# Designing an antibody Fv against a DUF4219 protein from Ophiocordyceps

The target is a DUF4219 domain-containing protein from Ophiocordyceps polyrhachis-furcata BCC 54312.

Target sequence: MGRDFEVSREKYSFAKLSGSGNYTHWALRMDSLLIREKLQGALGSIAHNKSEDALALIRLQLEDGPLTQIMHLRSAKEAWDKLKDLYNPGYAL

Starting Fv, numbered sequentially along each chain: VH: EVQLVESGGGLVQPGGSLRLSCAASGFTFSDYDMHWVRQAPGKGLEWVASIRLERGRTYYADSVKGRFTISADTSKNTAYLQMNSLRAEDTAVYYCARDNGFDSFDYWGQGTLVTVSS VL: DIQMTQSPSSLSASVGDRVTITCRASQSVLFYLAWYQQKPGKAPKLLIYSAINLQSGVPSRFSGSRSGTDFTLTISSLQPEDFATYYCQQGFSRPWTFGQGTKVEIK

This is the structural model for those sequences.
């Protein structure tokens, strides 16, 4: 019960996305987490059947600012792409 | 069916200008990002410019920044590449391509040749 | 800029062979990796997007995979129409960059 929750929390323990300053390192670690959970395919397809699971994990790794920017989105791919647009230092003009 | 048709290529002297057009059909043009990609004779592919139609943002490769302008007219379903101050190294086949929403190019035109030579 | 390095630059193969082409990114591009096929005088054609997803209308003998910054295009049983040049492309960070190409020729 509490042990299972804390083990899961330790698996996902890395700095939450706070903005452009940590996007690149955050994205690499988030990608690794999604691979480990077998959810990476949801980032490659809007209609992926595990999109809700991947979106839930992404949301848990966001500070409130980034979370507000994507909280209305319904797919992991859409959320992932929006965060890239907003916070990847080399992506936006 | 999705179609992209480029036009406007030709022979031009260094320092000259050309405007390329990319007429699109078979899809809702304003829903997609559009790109220009070029290929010098016997060489690989080089991304040139992008336009994000939903927000109107434009992006350029460093090699063309300040000289080329990408634009679009959604009423005509057409993207454009205005090329100014052309150089010999701009000689290439220019393709327009549609973004599939994943920063990959799912449909391409057949290309238009631009030759920059004295 | 993210450099995409393909290997090999060219290969010779026979119809029915299993062909593997690799693409290495100079830094992580996550899953933002596409594969294209180009025949002489033609525009590129998308085969694989997001590293592993087969484009509609592309034969199932084509597949993509990722291991870190290494990406692989596999043709499980080469057909006569598969002799072409193949390019990878990253879509993670601008400028979008392509590999130098891999020419697949008949043996």
């Amino acid at each position: 019960m509490g042990r299972d929750f804390e083990v899961s929390r330790e698996k996902y323990s890395f700095a939450k996305l706070s903005g452009s300053g940590n996007y690149t390192h955050w994205a690499l670690r988030m990608d690794s987490l999604l691979i480990r959970e077998k959810l990476q395919g949801a980032l490659g397809s809007i209609a992926h059947n595990k999109s809700e699971d991947a979106l839930a994990l992404i949301r848990l790794q966001l500070e409130d600012g980034p979370l507000t920017q994507i909280m209305h989105l319904r797919s992991a791919k859409e959320a992932w792409d929006k965060l890239k647009d907003l916070y990847n230092p080399g992506y936006a003009l | 069916e999705v179609q992209l048709v480029e036009s406007g290529g030709g022979l031009v002297q260094p320092g000259g200008s050309l405007r390329l057009s990319c007429a699109a059909s078979g899809f809702t043009f304003s829903d997609y990002d559009m790109h220009w990609v070029r290929q010098a004779p016997g060489k690989g592919l080089e991304w040139v410019a992008s336009i994000r139609l939903e927000r109107g943002r434009t992006y350029y490769a460093d090699s063309v920044k300040g000289r080329f302008t990408i634009s679009a007219d959604t009423s005509k379903n057409t993207a454009y590449l205005q090329m100014n101050s052309l150089r010999a190294e701009d000689t290439a086949v220019y393709y327009c391509a549609r973004d599939n929403g994943f920063d990959s190019f799912d449909y391409w035109g057949q290309g238009t040749l631009v030759t920059v030579s004295s | 800029d993210i450099q995409m390095t393909q290997s090999p630059s060219s290969l010779s193969a026979s119809v029915g062979d299993r062909v593997t082409i690799t693409c290495r990114a100079s830094q992580s591009v996550l899953f933002y990796l596409a594969w294209y096929q180009q025949k002489p005088g033609k525009a590129p054609k998308l085969l694989i997007y997001s590293a592993i997803n087969l484009q509609s209308g592309v034969p199932s003998r084509f597949s993509g995979s990722r291991s870190g910054t290494d990406f692989t295009l596999t043709i499980s049983s080469l057909q006569p129409e598969d002799f072409a040049t193949y390019y990878c492309q990253q879509g993670f960070s601008r400028p979008w960059t392509f590999g130098q190409g891999t020419k697949v020729e008949i043996k």

Every structure here is predicted, and each verdict on binding is computed from the modelled interface rather than measured.

## CDR-L1 and the surrounding loops

The first mutant is light Y32P, in CDR-L1. The starting Fv has no reliable placement on the target, so the tyrosine has no contacts to assign. The replacement is predicted to weaken binding. The mutant is also unplaced, though proline may restrict the loop as well as removing an aromatic ring.

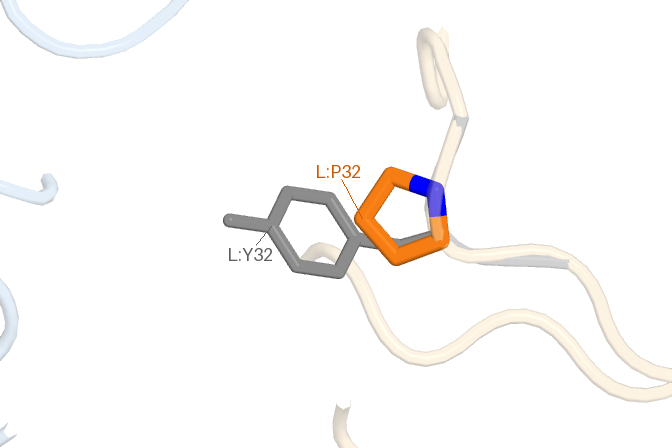
Light Y32P, with the old binder laid onto the new pose and no target residue near enough to draw; close-ups show old side chains in gray, new ones in orange and target residues in blue. Dashes in these pictures mark polar contacts in a single prediction; a bond that most other predictions lack is treated as absent in the text.

Next door, light F31S trades a phenylalanine with no known partners for a small polar residue. Predicted binding weakens. The pose remains uncertain, so lost hydrophobic surface is only a guess at the cause.

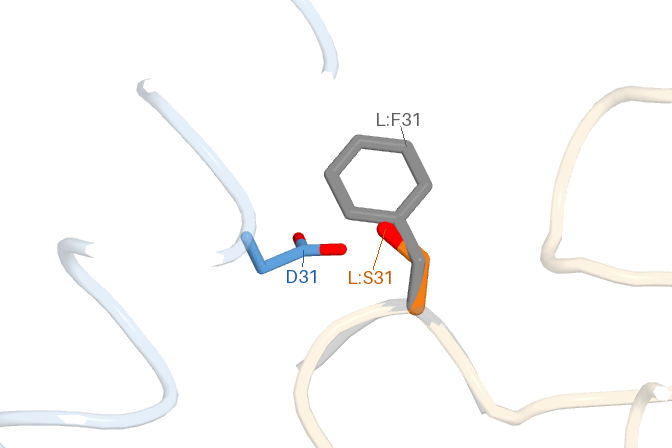
Light F31S near target D31, with the old binder laid onto the new pose.

Heavy R52H and Y59N in CDR-H2 now join light Y32I and S93D, the latter in CDR-L3. None of the old residues has a dependable contact. The set is predicted to weaken binding, and without a trustworthy pose I cannot say which replacement matters.

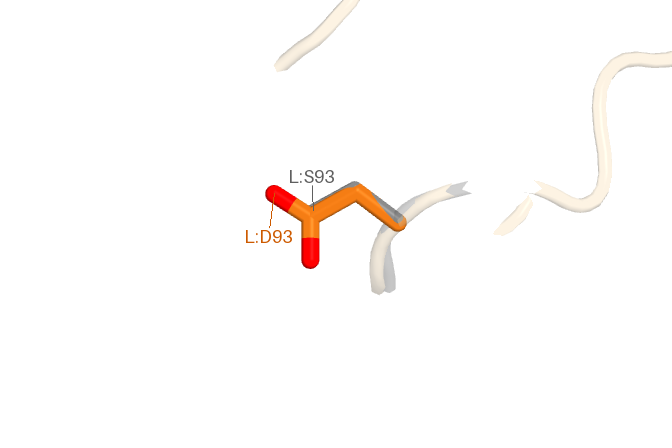
Light S93D, with the old binder laid onto the new pose and no target residue within drawing range.

Another mutant combines heavy R52K with light L30I, S50N (CDR-L2) and W96R (CDR-L3), again at positions without established contacts. Predicted binding is essentially unchanged. The complex is still unresolved, and the starting Fv remains the incumbent.

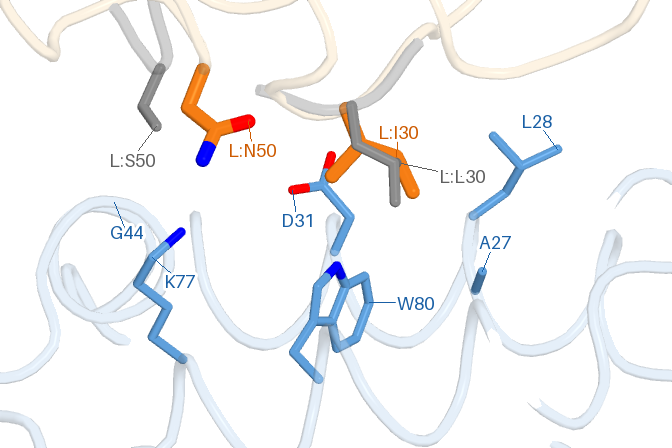
Light L30I and S50N with target A27, L28, D31, G44, K77 and W80.

## CDR-H3 and the light-chain loops

Heavy F102V shrinks a CDR-H3 phenylalanine that likewise has no assignable partner. This is predicted to strengthen binding greatly, and the mutant becomes the incumbent. The Fv now docks convincingly, with heavy V102 against target D81 in a helix. Perhaps the smaller side chain lets this version of the Fv settle, but that modest contact hardly explains so large a gain.

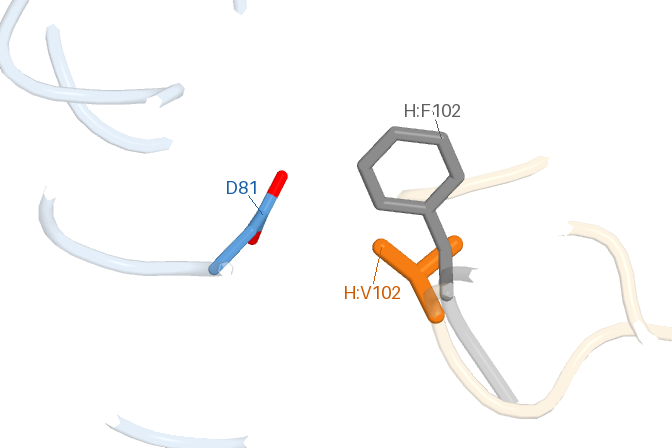
Heavy F102V beside target D81, with the old binder laid onto the new pose.

Light S28Y, Y32W, G91R and F92Y come together. In the incumbent, light S28 grazes target L28 and D31, while light Y32 rests on target W80 and K84 and hydrogen-bonds to D81. The backbones of light G91 and F92 hydrogen-bond to target K84 and N88, respectively. Predicted binding weakens sharply, and the defined pose is lost. Every replacement adds bulk, and the new arginine puts positive charge near a target lysine, so crowding or repulsion could be responsible.

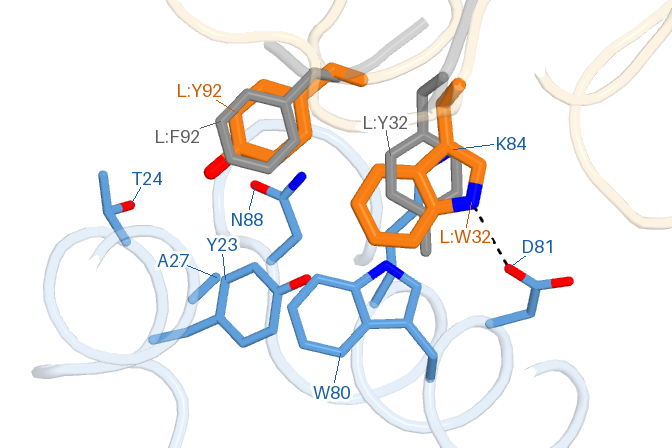
Light Y32W and F92Y with target Y23, T24, A27, W80, D81, K84 and N88.

Light Y32M changes only the tyrosine that lies on target W80 and K84 and bonds to D81. It is predicted to weaken binding severely, leaving no reliable pose. Methionine is hydrophobic but has neither a flat ring nor a hydroxyl, which suggests that this site wants tyrosine's combination of packing and hydrogen bonding. That fits the earlier losses with proline, isoleucine and tryptophan, although the latter two had company.

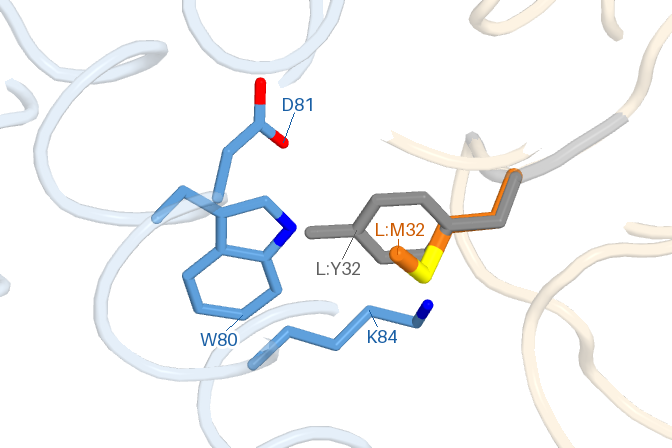
Light Y32M laid onto the incumbent's pose, with target W80, D81 and K84.

In CDR-L3, light R94Y replaces an arginine that leans on target G90. Predicted binding holds about level. The tyrosine leans on the same glycine, apparently offering nothing extra, and the incumbent keeps its arginine.

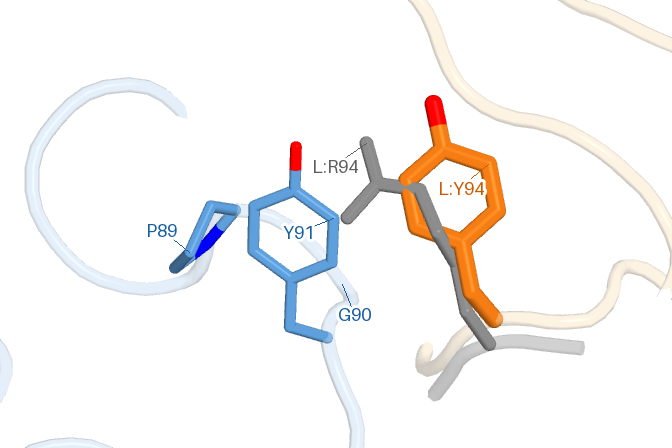
Light R94Y with target P89, G90 and Y91.

Light L30F enlarges a CDR-L1 leucine that sits against target D31 and W80. The mutant is predicted to strengthen binding and takes over as incumbent. Phenylalanine keeps those partners and also reaches target A27 and L28, probably covering more of the surface where the helices meet. CDR-L3 adjusts too: light F92 gains packing against target Y23 and N88, while light R94 leaves target G90.

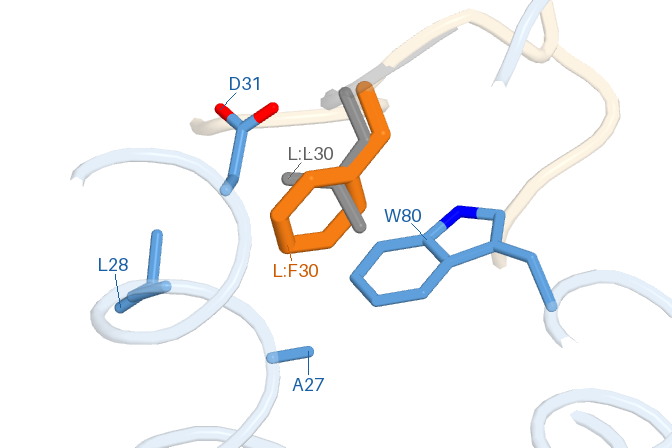
Light L30F with target A27, L28, D31 and W80.

Light R94Y returns on this new background, where the arginine lies against target Y91 and hydrogen-bonds to its backbone. This time the replacement is predicted to strengthen binding, and it is carried forward. The tyrosine packs against target Y91 and L93, an aromatic and aliphatic patch that plausibly suits a ring better than a charged chain. The same replacement can evidently fare differently once its loop meets different neighbours.

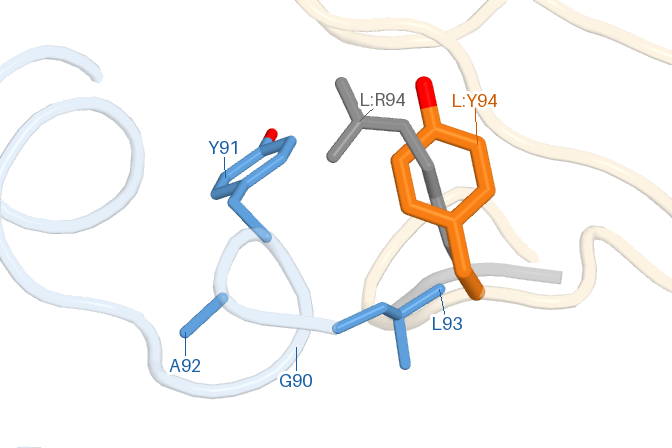
Light R94Y with target G90, Y91, A92 and L93.

Heavy V102F restores the original CDR-H3 residue in place of the valine touching target D81. There is little change in predicted binding, so the incumbent stays. The ring lies against target K77 instead, and light S93 gains a hydrogen bond to target N88. With light F30 and Y94 present, the pose seems no longer to depend on valine.

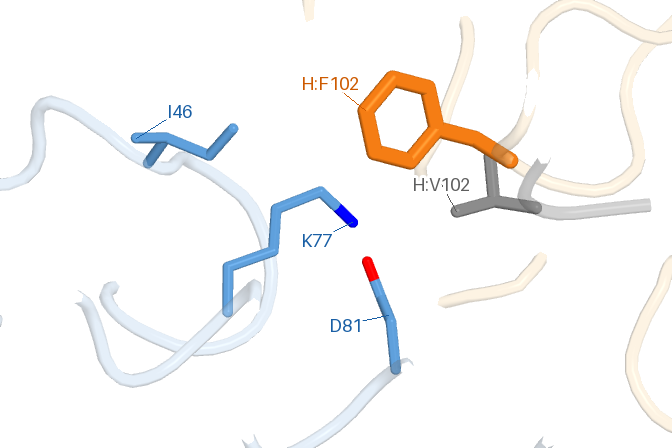
Heavy V102F with target I46, K77 and D81.

Light F31E puts a carboxylate where phenylalanine covers target Q40, L43 and G44. Binding is predicted to weaken drastically, and the model no longer settles on a pose. A ring can lie over leucine and exposed glycine backbone, whereas glutamate would probably give up water there with little in return. The earlier loss with serine is consistent with a need for nonpolar bulk.

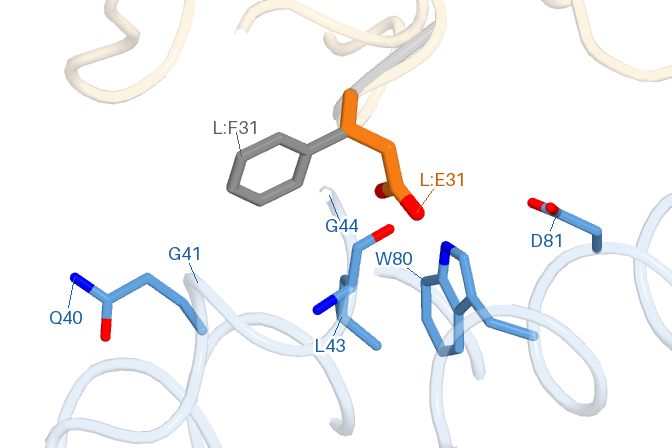
Light F31E laid onto the incumbent's pose, with target Q40, G41, L43, G44, W80 and D81.

## CDR-H2, CDR-L2 and CDR-L3

Heavy R57I accompanies light I52N, N53Q and F92A. Heavy R57 only brushes target Y91 and L93. In CDR-L2, light I52 rests on target G44, and light N53 bonds to that glycine's backbone and touches target S45. Light F92 packs against target Y23, K84 and N88, with a backbone hydrogen bond to N88.

The combination is predicted to weaken binding greatly, and the docking becomes unreliable. Removing the light F92 ring is a natural suspect, but the CDR-L2 contacts are altered simultaneously, so the blame cannot be assigned.

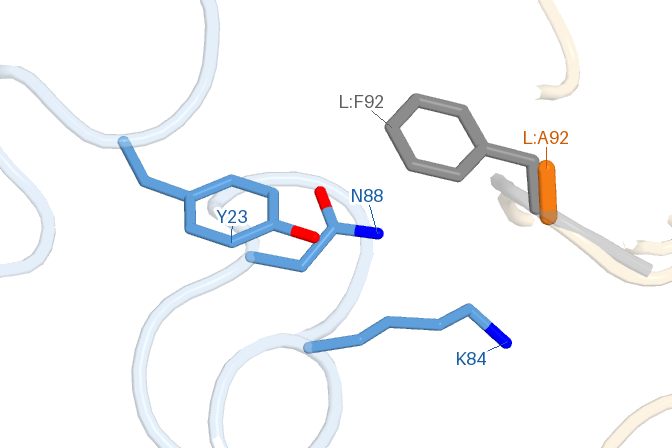
Light F92A laid onto the incumbent's pose, with target Y23, K84 and N88.

Heavy Y59I replaces a CDR-H2 tyrosine that packs on target Y91 and L93 and hydrogen-bonds to the Y91 backbone. Predicted binding stays much the same, and the replacement is not kept. Isoleucine retains only the contact with target L93, suggesting that the tyrosine's other interactions contribute little overall.

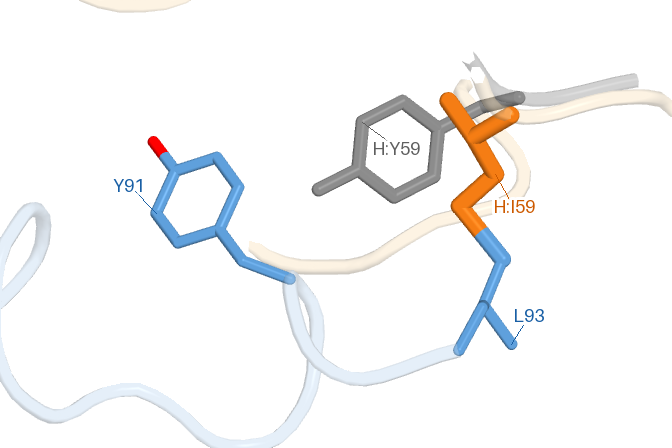
Heavy Y59I with target Y91 and L93.

The next mutant combines heavy S30D, Y59I and V102F with light G91N. Heavy S30, in CDR-H1, has no persistent target contact. Heavy Y59 engages target Y91 and L93, heavy V102 touches target D81, and the light G91 backbone bonds to target K84. Together the replacements are predicted to strengthen binding, and all pass into the new incumbent.

Heavy D30 also lacks a steady partner, heavy I59 meets target L93, and heavy F102 lies on target K77. Light N91 preserves the backbone bond, and light S93 gains its bond to target N88. Meanwhile, heavy R52 loses a salt bridge to target D85, and both it and light W96 stop packing on target Y91. These exchanges do not clearly explain the gain. Heavy Y59I and V102F were each neutral alone, so the benefit could come from the other replacements or from the combination.

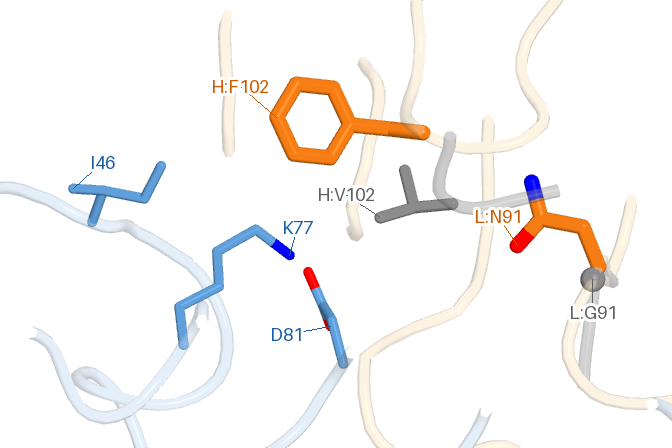
Heavy V102F and light G91N with target I46, K77 and D81.

Heavy R57D reverses the charge of an arginine that now bonds to the target A92 backbone and rests on L93. Predicted binding is about the same, and the incumbent stands. Aspartate merely skims target L93, and light N91 loses its backbone bond to target K84. Tolerance of such a change suggests that heavy position 57 is peripheral.

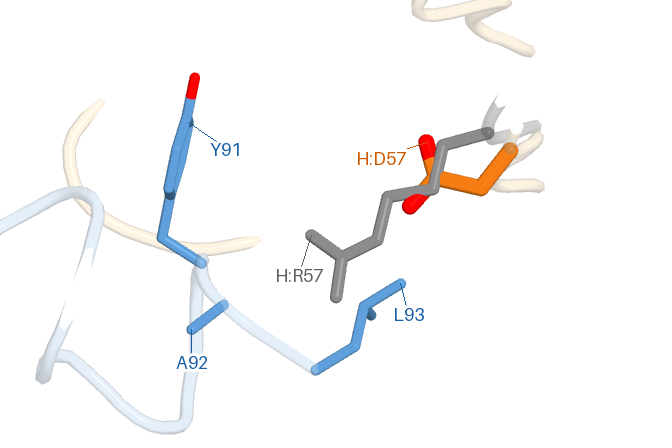
Heavy R57D with target Y91, A92 and L93.

Heavy R57K comes with light N91H, S93M and Y94F. Heavy R57 contacts target A92 and L93 as before, and the light N91 backbone bonds to target K84. Light S93 bonds to target N88 and touches G90, while light Y94 packs on target Y91 and shares a backbone-to-backbone bond with G90. The mutant leaves predicted binding roughly where it is and is not adopted.

Light H91 and F94 preserve their predecessors' contacts, light M93 keeps only target G90, and heavy K57 just grazes target L93. Elsewhere, heavy F102 reaches target I46, and light Y32 and N53 gain hydrogen bonds to target W80 and S45, respectively. Gains may offset losses, and backbone bonds can survive a change of side chain.

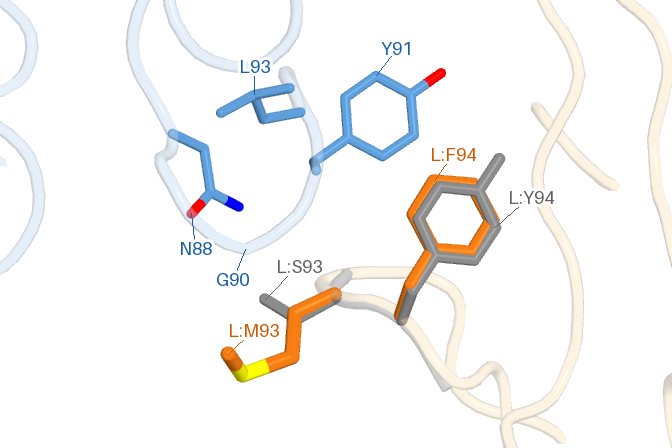
Light Y94F and S93M with target N88, G90, Y91 and L93.

## The whole interface

The best design carries heavy S30D and Y59I and light L30F, G91N and R94Y, with heavy position 102 back at phenylalanine. It has a confidently modelled interface and is predicted to bind far more strongly than the starting Fv.

Its sequence: VH: EVQLVESGGGLVQPGGSLRLSCAASGFTFDDYDMHWVRQAPGKGLEWVASIRLERGRTIYADSVKGRFTISADTSKNTAYLQMNSLRAEDTAVYYCARDNGFDSFDYWGQGTLVTVSS VL: DIQMTQSPSSLSASVGDRVTITCRASQSVFFYLAWYQQKPGKAPKLLIYSAINLQSGVPSRFSGSRSGTDFTLTISSLQPEDFATYYCQQNFSYPWTFGQGTKVEIK

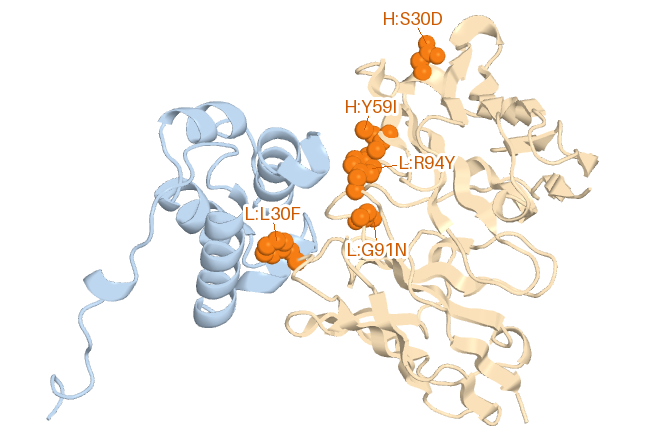
The final complex, with the target in pale blue, the binder in pale orange and side chains that differ from the start as orange spheres.

Above all, the predictions favor an aromatic CDR-L1. Light F30 covers target A27, L28, D31 and W80, and light F31 covers target Q40, L43 and G44. Light Y32 supplies a ring against target W80 and K84 and a hydroxyl for D81. In CDR-L3, they favor a ring at light 94 against target Y91 once light F30 is present. Light F92 lies against target Y23, K84 and N88, although its role is never isolated.

Polar contacts complete the modelled interface. Heavy D103 forms a salt bridge with target K84, and framework residue light R66 forms one with target D31; neither is varied here. Light S50 bonds to target K77, light N53 to the target G44 backbone, and the CDR-L3 backbone to target K84, N88 and G90.

There is latitude at heavy 57 and 59, and heavy 102 accepts valine or phenylalanine once the light chain carries F30 and Y94. The predictions argue against small polar or acidic residues at light 31, against giving up tyrosine at light 32, and against enlarging or stripping several light-chain contact residues at once.